# Substitutions at a minibinder's interface with a cyanobacterial adhesin-like protein

A loop phenylalanine, lying near leucine and methionine side chains on neighbouring strands, is the most distinctive residue of this binding site. The target is a surface-adhesin protein E-like domain-containing protein from Cyanobacteriota.

Target sequence: MKRLIKLTIFTALLSYAPGAIAQEWTEVTVNAVGDRFLVDQASIQPQANSVRYWEYRDFRQPNNAFVEEEIDEPVYGVMLYQSVDCTANVARLRQMVVHGRDRQELRRLNYGNNGSLAQPADGSSASAVLRYVCTQEENSTTNEPQG

Starting minibinder, 86 residues: MTMKENIEVAKEVAKEMKDFAEEVHELGEGFDEEILEEIVAKFAKKIAKKLSKQQLYYVQGLLELDDSGPFSSVIYKVVTDVYKEK

A model of the two together, with the target as the first chain:
Amino acid sequence: MKRLIKLTIFTALLSYAPGAIAQEWTEVTVNAVGDRFLVDQASIQPQANSVRYWEYRDFRQPNNAFVEEEIDEPVYGVMLYQSVDCTANVARLRQMVVHGRDRQELRRLNYGNNGSLAQPADGSSASAVLRYVCTQEENSTTNEPQG
Amino acid sequence: MTMKENIEVAKEVAKEMKDFAEEVHELGEGFDEEILEEIVAKFAKKIAKKLSKQQLYYVQGLLELDDSGPFSSVIYKVVTDVYKEK
């Protein structure tokens, strides 16, 4: 009996992992219809040949067309885990978290290395996000050695 | 028309616009780029005017998701301009 109670409490405590400390959402652009494109500044992380980051697309009105899977609930936003090759300007979508009203998580789709590739066209909102991330990595040289 | 039906229309339209732009790009190699852009814009506008505002919102979202290919910025501008007019 007490083991089941402890397990429930343990699960609830894991739900309070410090996501807020790891999130610094910066609005990069707003497209022609009012949808907001944001990047989690704190998530920008270099990998061997790519940069990984979380981006968020905040829809002005429900946009279920954005998600391949059929979702009956109105989709108000998507959180995208991307990796980008800043030399080739090619991004791979690695994970999508689909949000309903008030950021209710509706689906979590993990594509990993099988995610779709995109090369955003110049002038697009996606290219603005890519340029922002790639410029932030370049400009993020520290004056202090890690150590 | 249901949300699902509107989305299916939008997917077909986005594909048709992009396929046309690809064809214009292939057939128009060596031609004046401004003329080719006008051809694509005219085609996109004719289709976009037949759509509802909601369908156009879905089309622009699909174009934001996959903005690759020739004349993509021209198509996007036409779609969003027509959207704003409705």

All structures and binding effects described here are computed, and none is measured. Each trial makes one substitution in the incumbent, the best design so far, and only a substitution that improves on it is carried forward. The word "position" always refers to the binder.

## Helix 1 and the loop after helix 3

Trial 1 changes K to E at position 4 in helix 1, where lysine forms a salt bridge with target E70. Computed binding is essentially unchanged. The glutamate lies near the like charges of target E70 and D72, so charge pairing here appears to matter little.

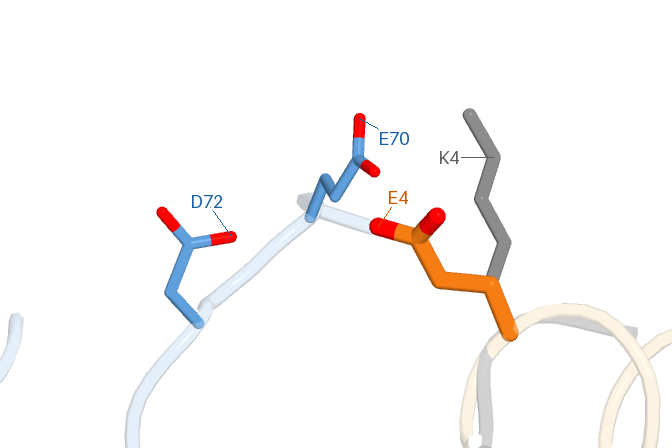
K to E at position 4, with the old side chain gray, the new one orange, and target E70 and D72 blue. Throughout, dashed lines are the polar contacts of just the one model drawn; the discussion ignores those that don't recur across predictions.

Trial 2 substitutes D to A at position 67, whose aspartate rests against target P120 and hydrogen-bonds to S124 and the A121 backbone. The modelled interface improves, and this variant becomes the incumbent. Alanine only grazes target Q119 and A121, but binder E64 gains a hydrogen bond to the target S125 backbone. The aspartate may cost more to desolvate than its bonds repay.

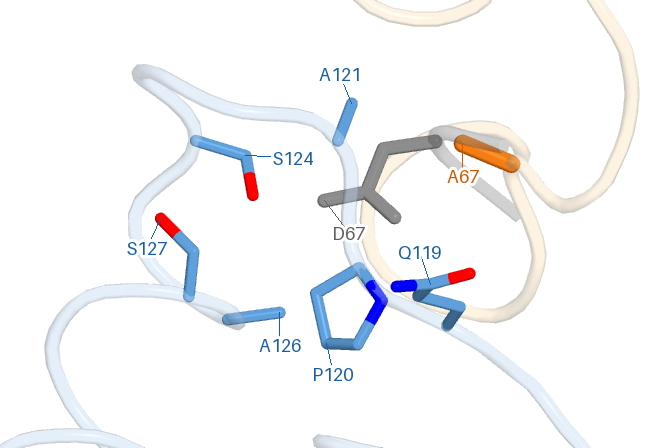
D to A at position 67, beside target Q119, P120, A121 and S124.

## Along helix 3

Trial 3 changes E to T at position 64. The glutamate contacts target F37 and hydrogen-bonds to the backbone of S125 and A126, while its own backbone bonds to target R57. Computed binding goes down sharply. Threonine keeps only a bond to R57, probably lacking the reach and charge to engage the start of the target helix.

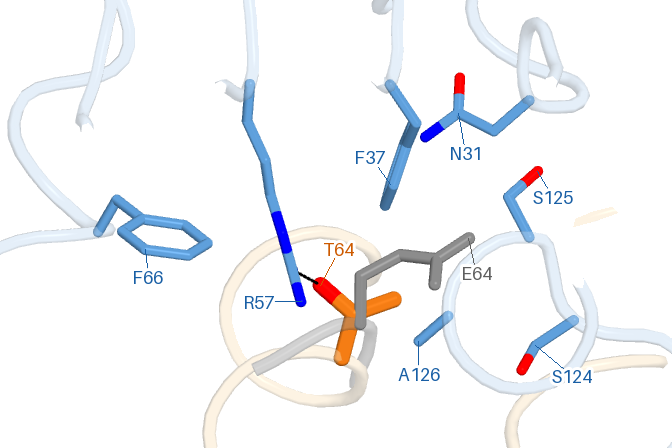
E to T at position 64, with target F37, R57, S125 and A126.

In trial 4, Y to V at position 57 removes a ring that lies against target V33 and N63 and hydrogen-bonds to D35 and the Q61 backbone. The modelled interface holds steady. Valine touches only V33, suggesting that the tyrosine's wider network is dispensable.

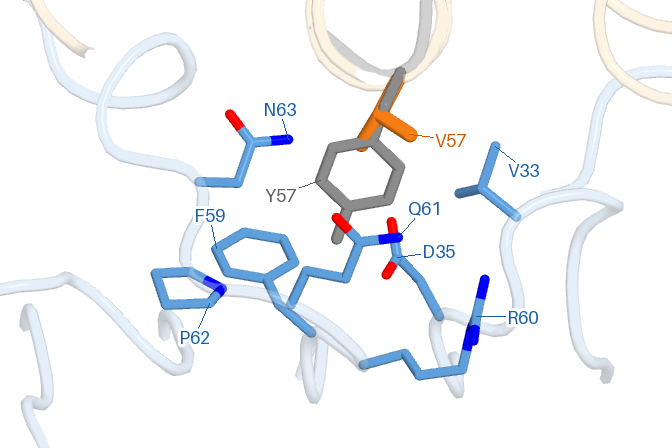
Y to V at position 57, with target V33, D35, Q61 and N63.

Trial 5 makes Y to F at position 58, where tyrosine leans on target N63 and A65. Computed binding stays level. Phenylalanine preserves these contacts, so the hydroxyl seems to add little.

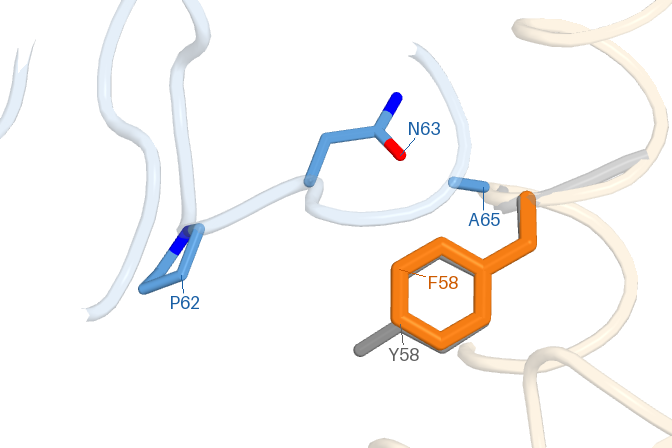
Y to F at position 58, beside target N63 and A65.

Trial 6 substitutes E to R at position 64, replacing the glutamate bonded to the backbone of target S125 and A126. The modelled interface deteriorates severely. The arginine cannot be placed reliably, so contacts offer no explanation, although a long cation should poorly suit a site that accommodates a carboxylate.

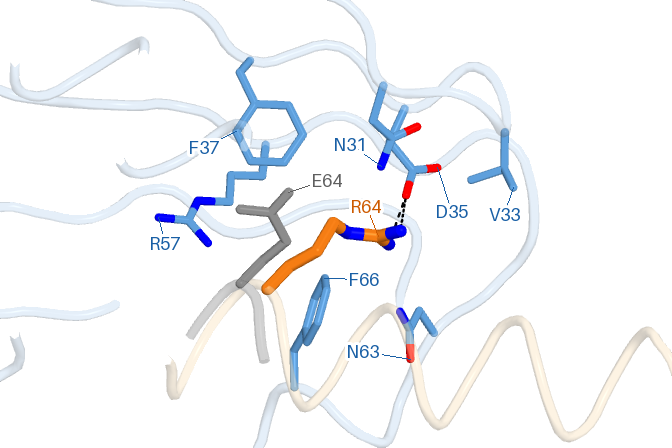
E to R at position 64, with target N31, F37 and R57.

Trial 7 changes Y to I at position 58, taking the ring away from target N63 and A65. Computed binding goes down. Isoleucine scarcely reaches either residue. Since phenylalanine is tolerated, a flat aromatic face probably fits this target loop better than a branched chain.

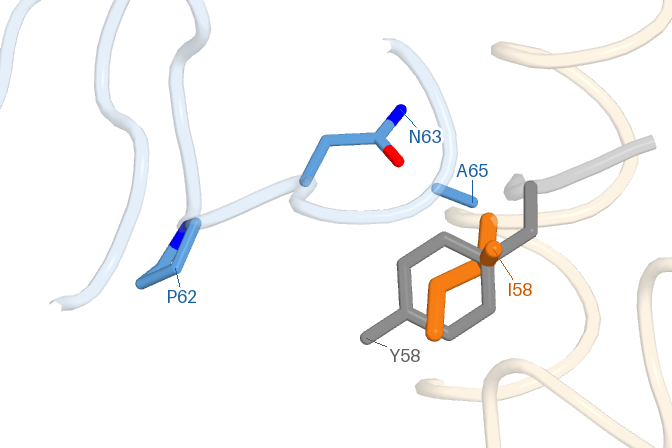
Y to I at position 58, beside target N63 and A65.

In trial 8, Y to E at position 57 replaces the tyrosine bonded to target D35 and Q61. A large drop in computed binding follows. Glutamate retains contact with target V33 and forms a salt bridge with R60, but sits close to D35. Because valine is tolerated, the added negative charge is a likelier cause than the missing ring.

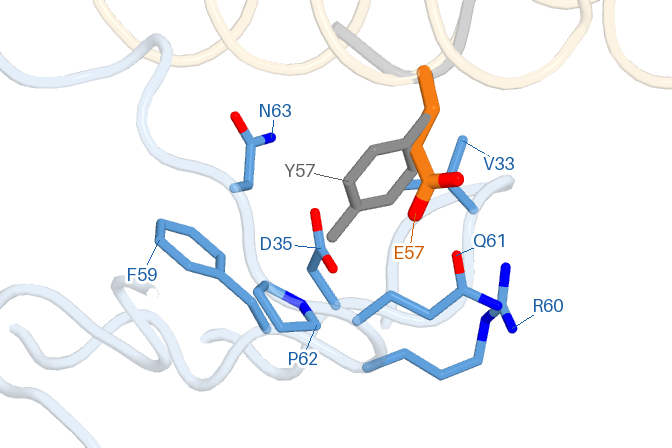
Y to E at position 57, with target V33, D35 and R60.

## The end of helix 3 and beyond

Trial 9 substitutes L to F at position 65, where leucine touches target F66. Computed binding goes up, and the substitution is carried forward. The ring keeps that contact and extends to target L80 and M96, apparently filling the hydrophobic patch more completely.

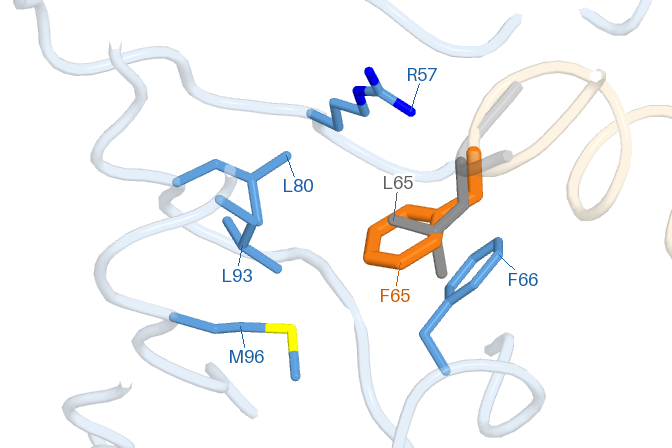
L to F at position 65, with target F66, L80 and M96.

Trial 10 changes K to L at position 84 in helix 4, where lysine brushes target A32. The modelled interface is no better or worse. Leucine makes equally marginal contact, probably burying too little surface to matter.

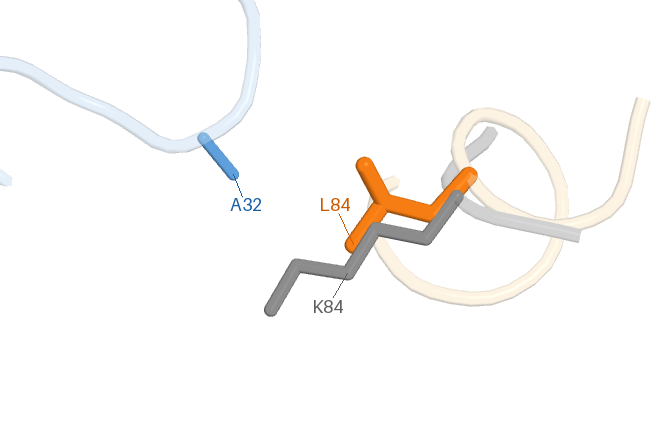
K to L at position 84, near target A32.

Trial 11 makes D to N at position 66, a loop residue without persistent target contact. Computed binding hardly moves. Asparagine only skims target L117 and A118, consistent with a peripheral role.

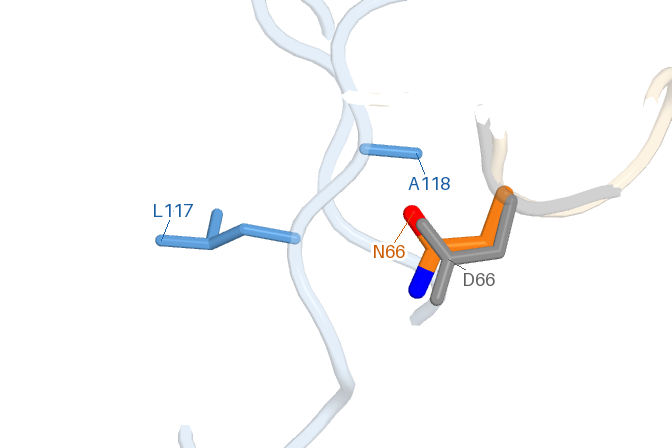
D to N at position 66, near target L117 and A118.

In trial 12, F to H at position 65 alters the ring seated against target F66, L80 and M96. The modelled interface deteriorates greatly. Histidine keeps only the F66 contact, and binder E64 loses a hydrogen bond to target N31. A smaller, polar ring is probably ill suited to this nonpolar patch.

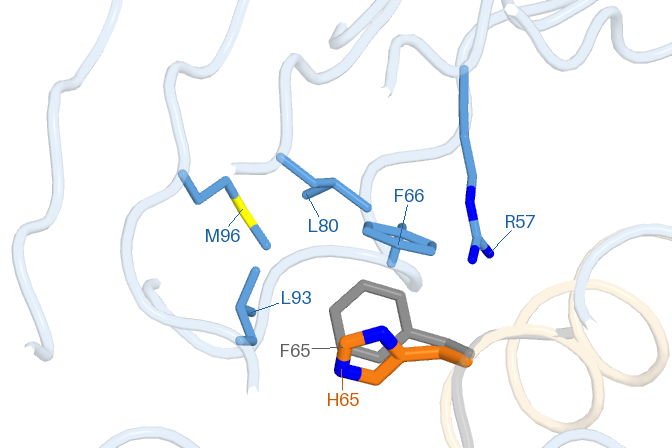
F to H at position 65, with target F66, L80 and M96.

Trial 13 substitutes F to W at position 65, starting from the same hydrophobic contacts. Computed binding goes down. Tryptophan retains them and also touches target L93, but binder E64 loses hydrogen bonds to target N31 and R57. The larger ring may fit only by disturbing its neighbour.

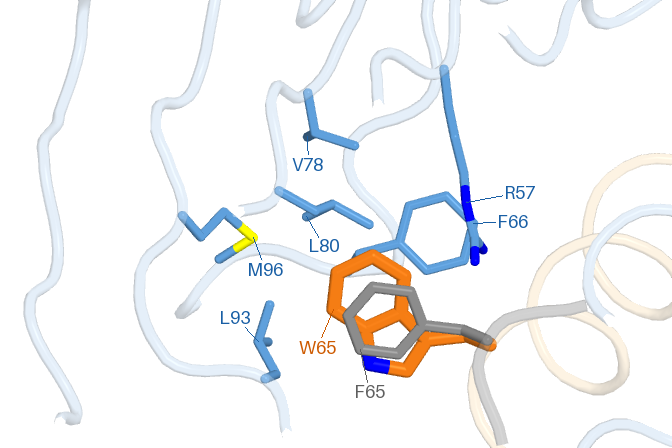
F to W at position 65, with target R57, F66, L80, L93 and M96.

## Around target N31

Trial 14 changes Q to V at position 60, where glutamine hydrogen-bonds to target N31 and rests on V33. The modelled interface improves, and valine joins the incumbent. It keeps only the V33 contact, while binder T80 regains contact with target A32. A compact nonpolar group seems worth more here than the hydrogen bond.

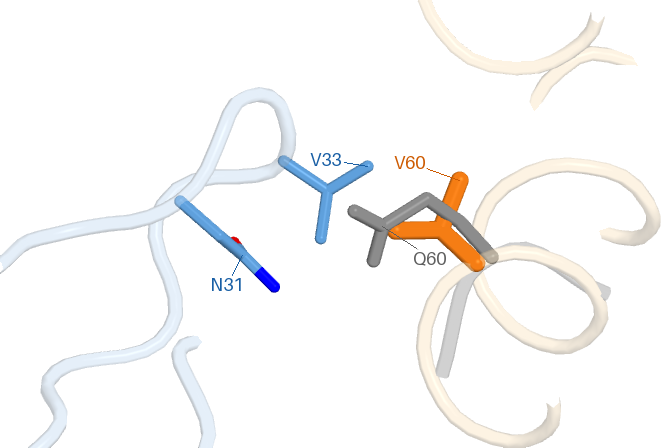
Q to V at position 60, beside target N31 and V33.

Trial 15 makes E to H at position 64, whose glutamate touches target F37 and bonds to N31, R57 and the backbone of S125 and A126. Computed binding goes down steeply. Histidine lies against target N31, S124 and S125, but of those bonds retains only the one to S125. It apparently cannot reproduce the glutamate's network.

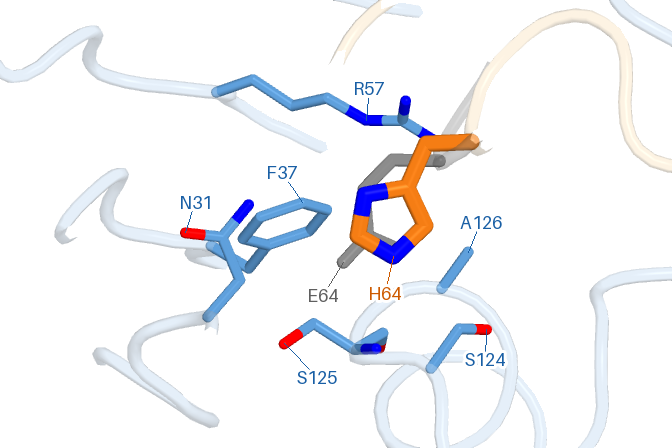
E to H at position 64, with target N31, F37, S125 and A126.

In trial 16, V to E at position 60 replaces the valine resting on target V33. The modelled interface deteriorates. Glutamate keeps that contact and restores the bond to target N31, but approaches D35. Repulsion and desolvation plausibly outweigh the recovered bond.

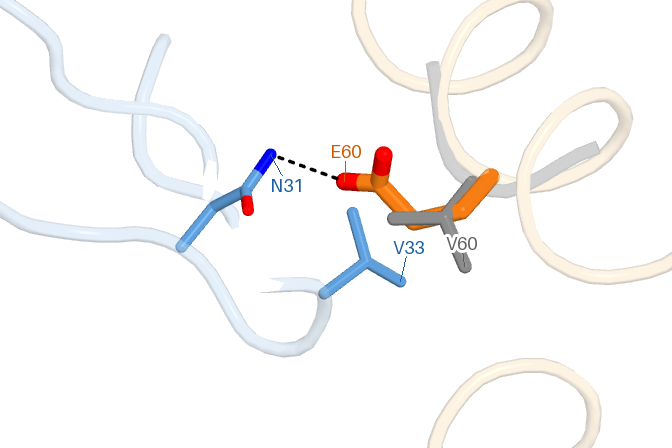
V to E at position 60, beside target N31 and V33.

## Flanking contacts on helices 4, 3 and 1

Trial 17 substitutes S to A at position 72 in helix 4, where serine lightly touches target A121. Computed binding is about the same. Alanine sits more snugly against A121, but the added contact seems too small to register.

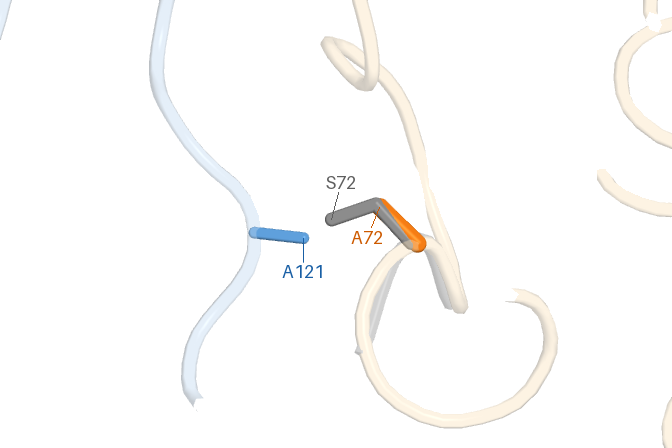
S to A at position 72, beside target A121.

Trial 18 changes Q to L at position 54 in helix 3, where glutamine hydrogen-bonds to target Q61. The modelled interface fares much as before. Leucine makes only glancing contact with Q61, suggesting that the bond contributes little.

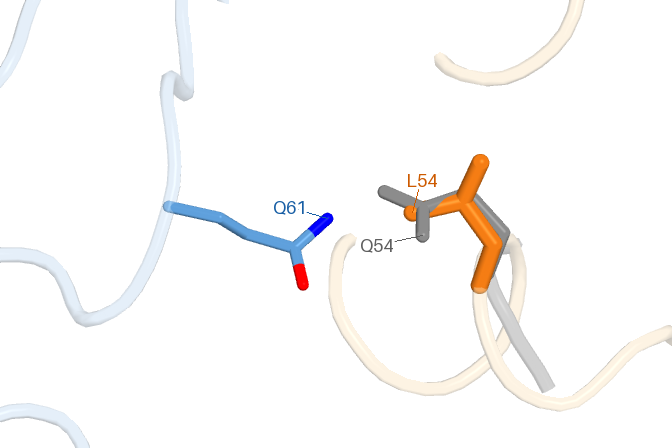
Q to L at position 54, beside target Q61.

Trial 19 makes K to Y at position 4, whose lysine now only grazes target E69. No appreciable change in computed binding results. Tyrosine lies against target N64 and hydrogen-bonds to it and to the I71 backbone. The contacts do not explain why this brings no benefit.

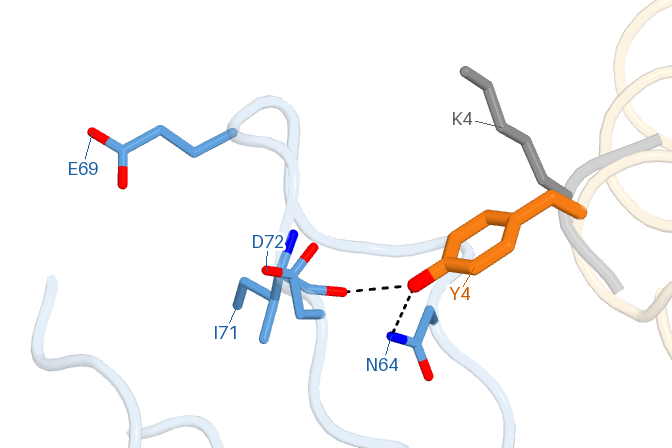
K to Y at position 4, with target N64, E69 and I71.

## The interface as a whole

The highest-ranked variant is that of trial 14, combining D to A at position 67, L to F at position 65 and Q to V at position 60. Its computed binding is far above that of the start, and its interface is predicted with confidence.

Final sequence: MTMKENIEVAKEVAKEMKDFAEEVHELGEGFDEEILEEIVAKFAKKIAKKLSKQQLYYVVGLLEFDASGPFSSVIYKVVTDVYKEK

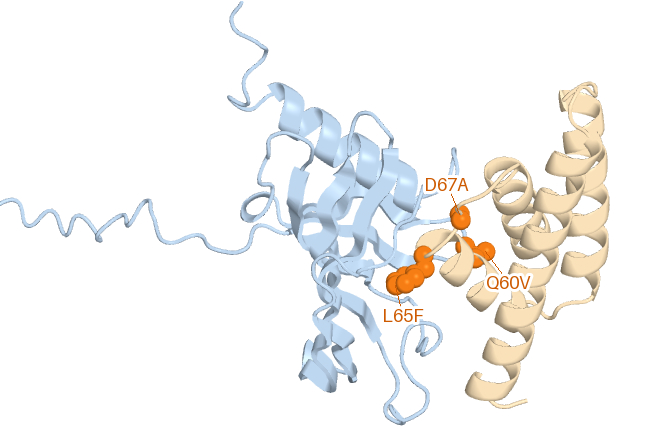
The final complex, with the target pale blue, the binder pale orange and side chains that differ from the start as orange spheres.

The predictions favor an interface carried by neighbouring residues on helix 3. Position 64 calls for glutamate, bonded to target N31 and the backbone of S125 and A126, with threonine, arginine and histidine all faring far worse. Position 65 calls for phenylalanine against target F66, L80, L93 and M96, where leucine appears too small, tryptophan too bulky and histidine too polar.

Around this core, the predictions favor valine at position 60, alanine at position 67, an aromatic ring at position 58 and an uncharged residue such as tyrosine or valine at position 57. They disfavor glutamate at positions 57 and 60, both near target D35. Positions 4, 54, 66, 72 and 84 tolerate the substitutions tried, and the extra contacts made there bring no predicted gain in binding.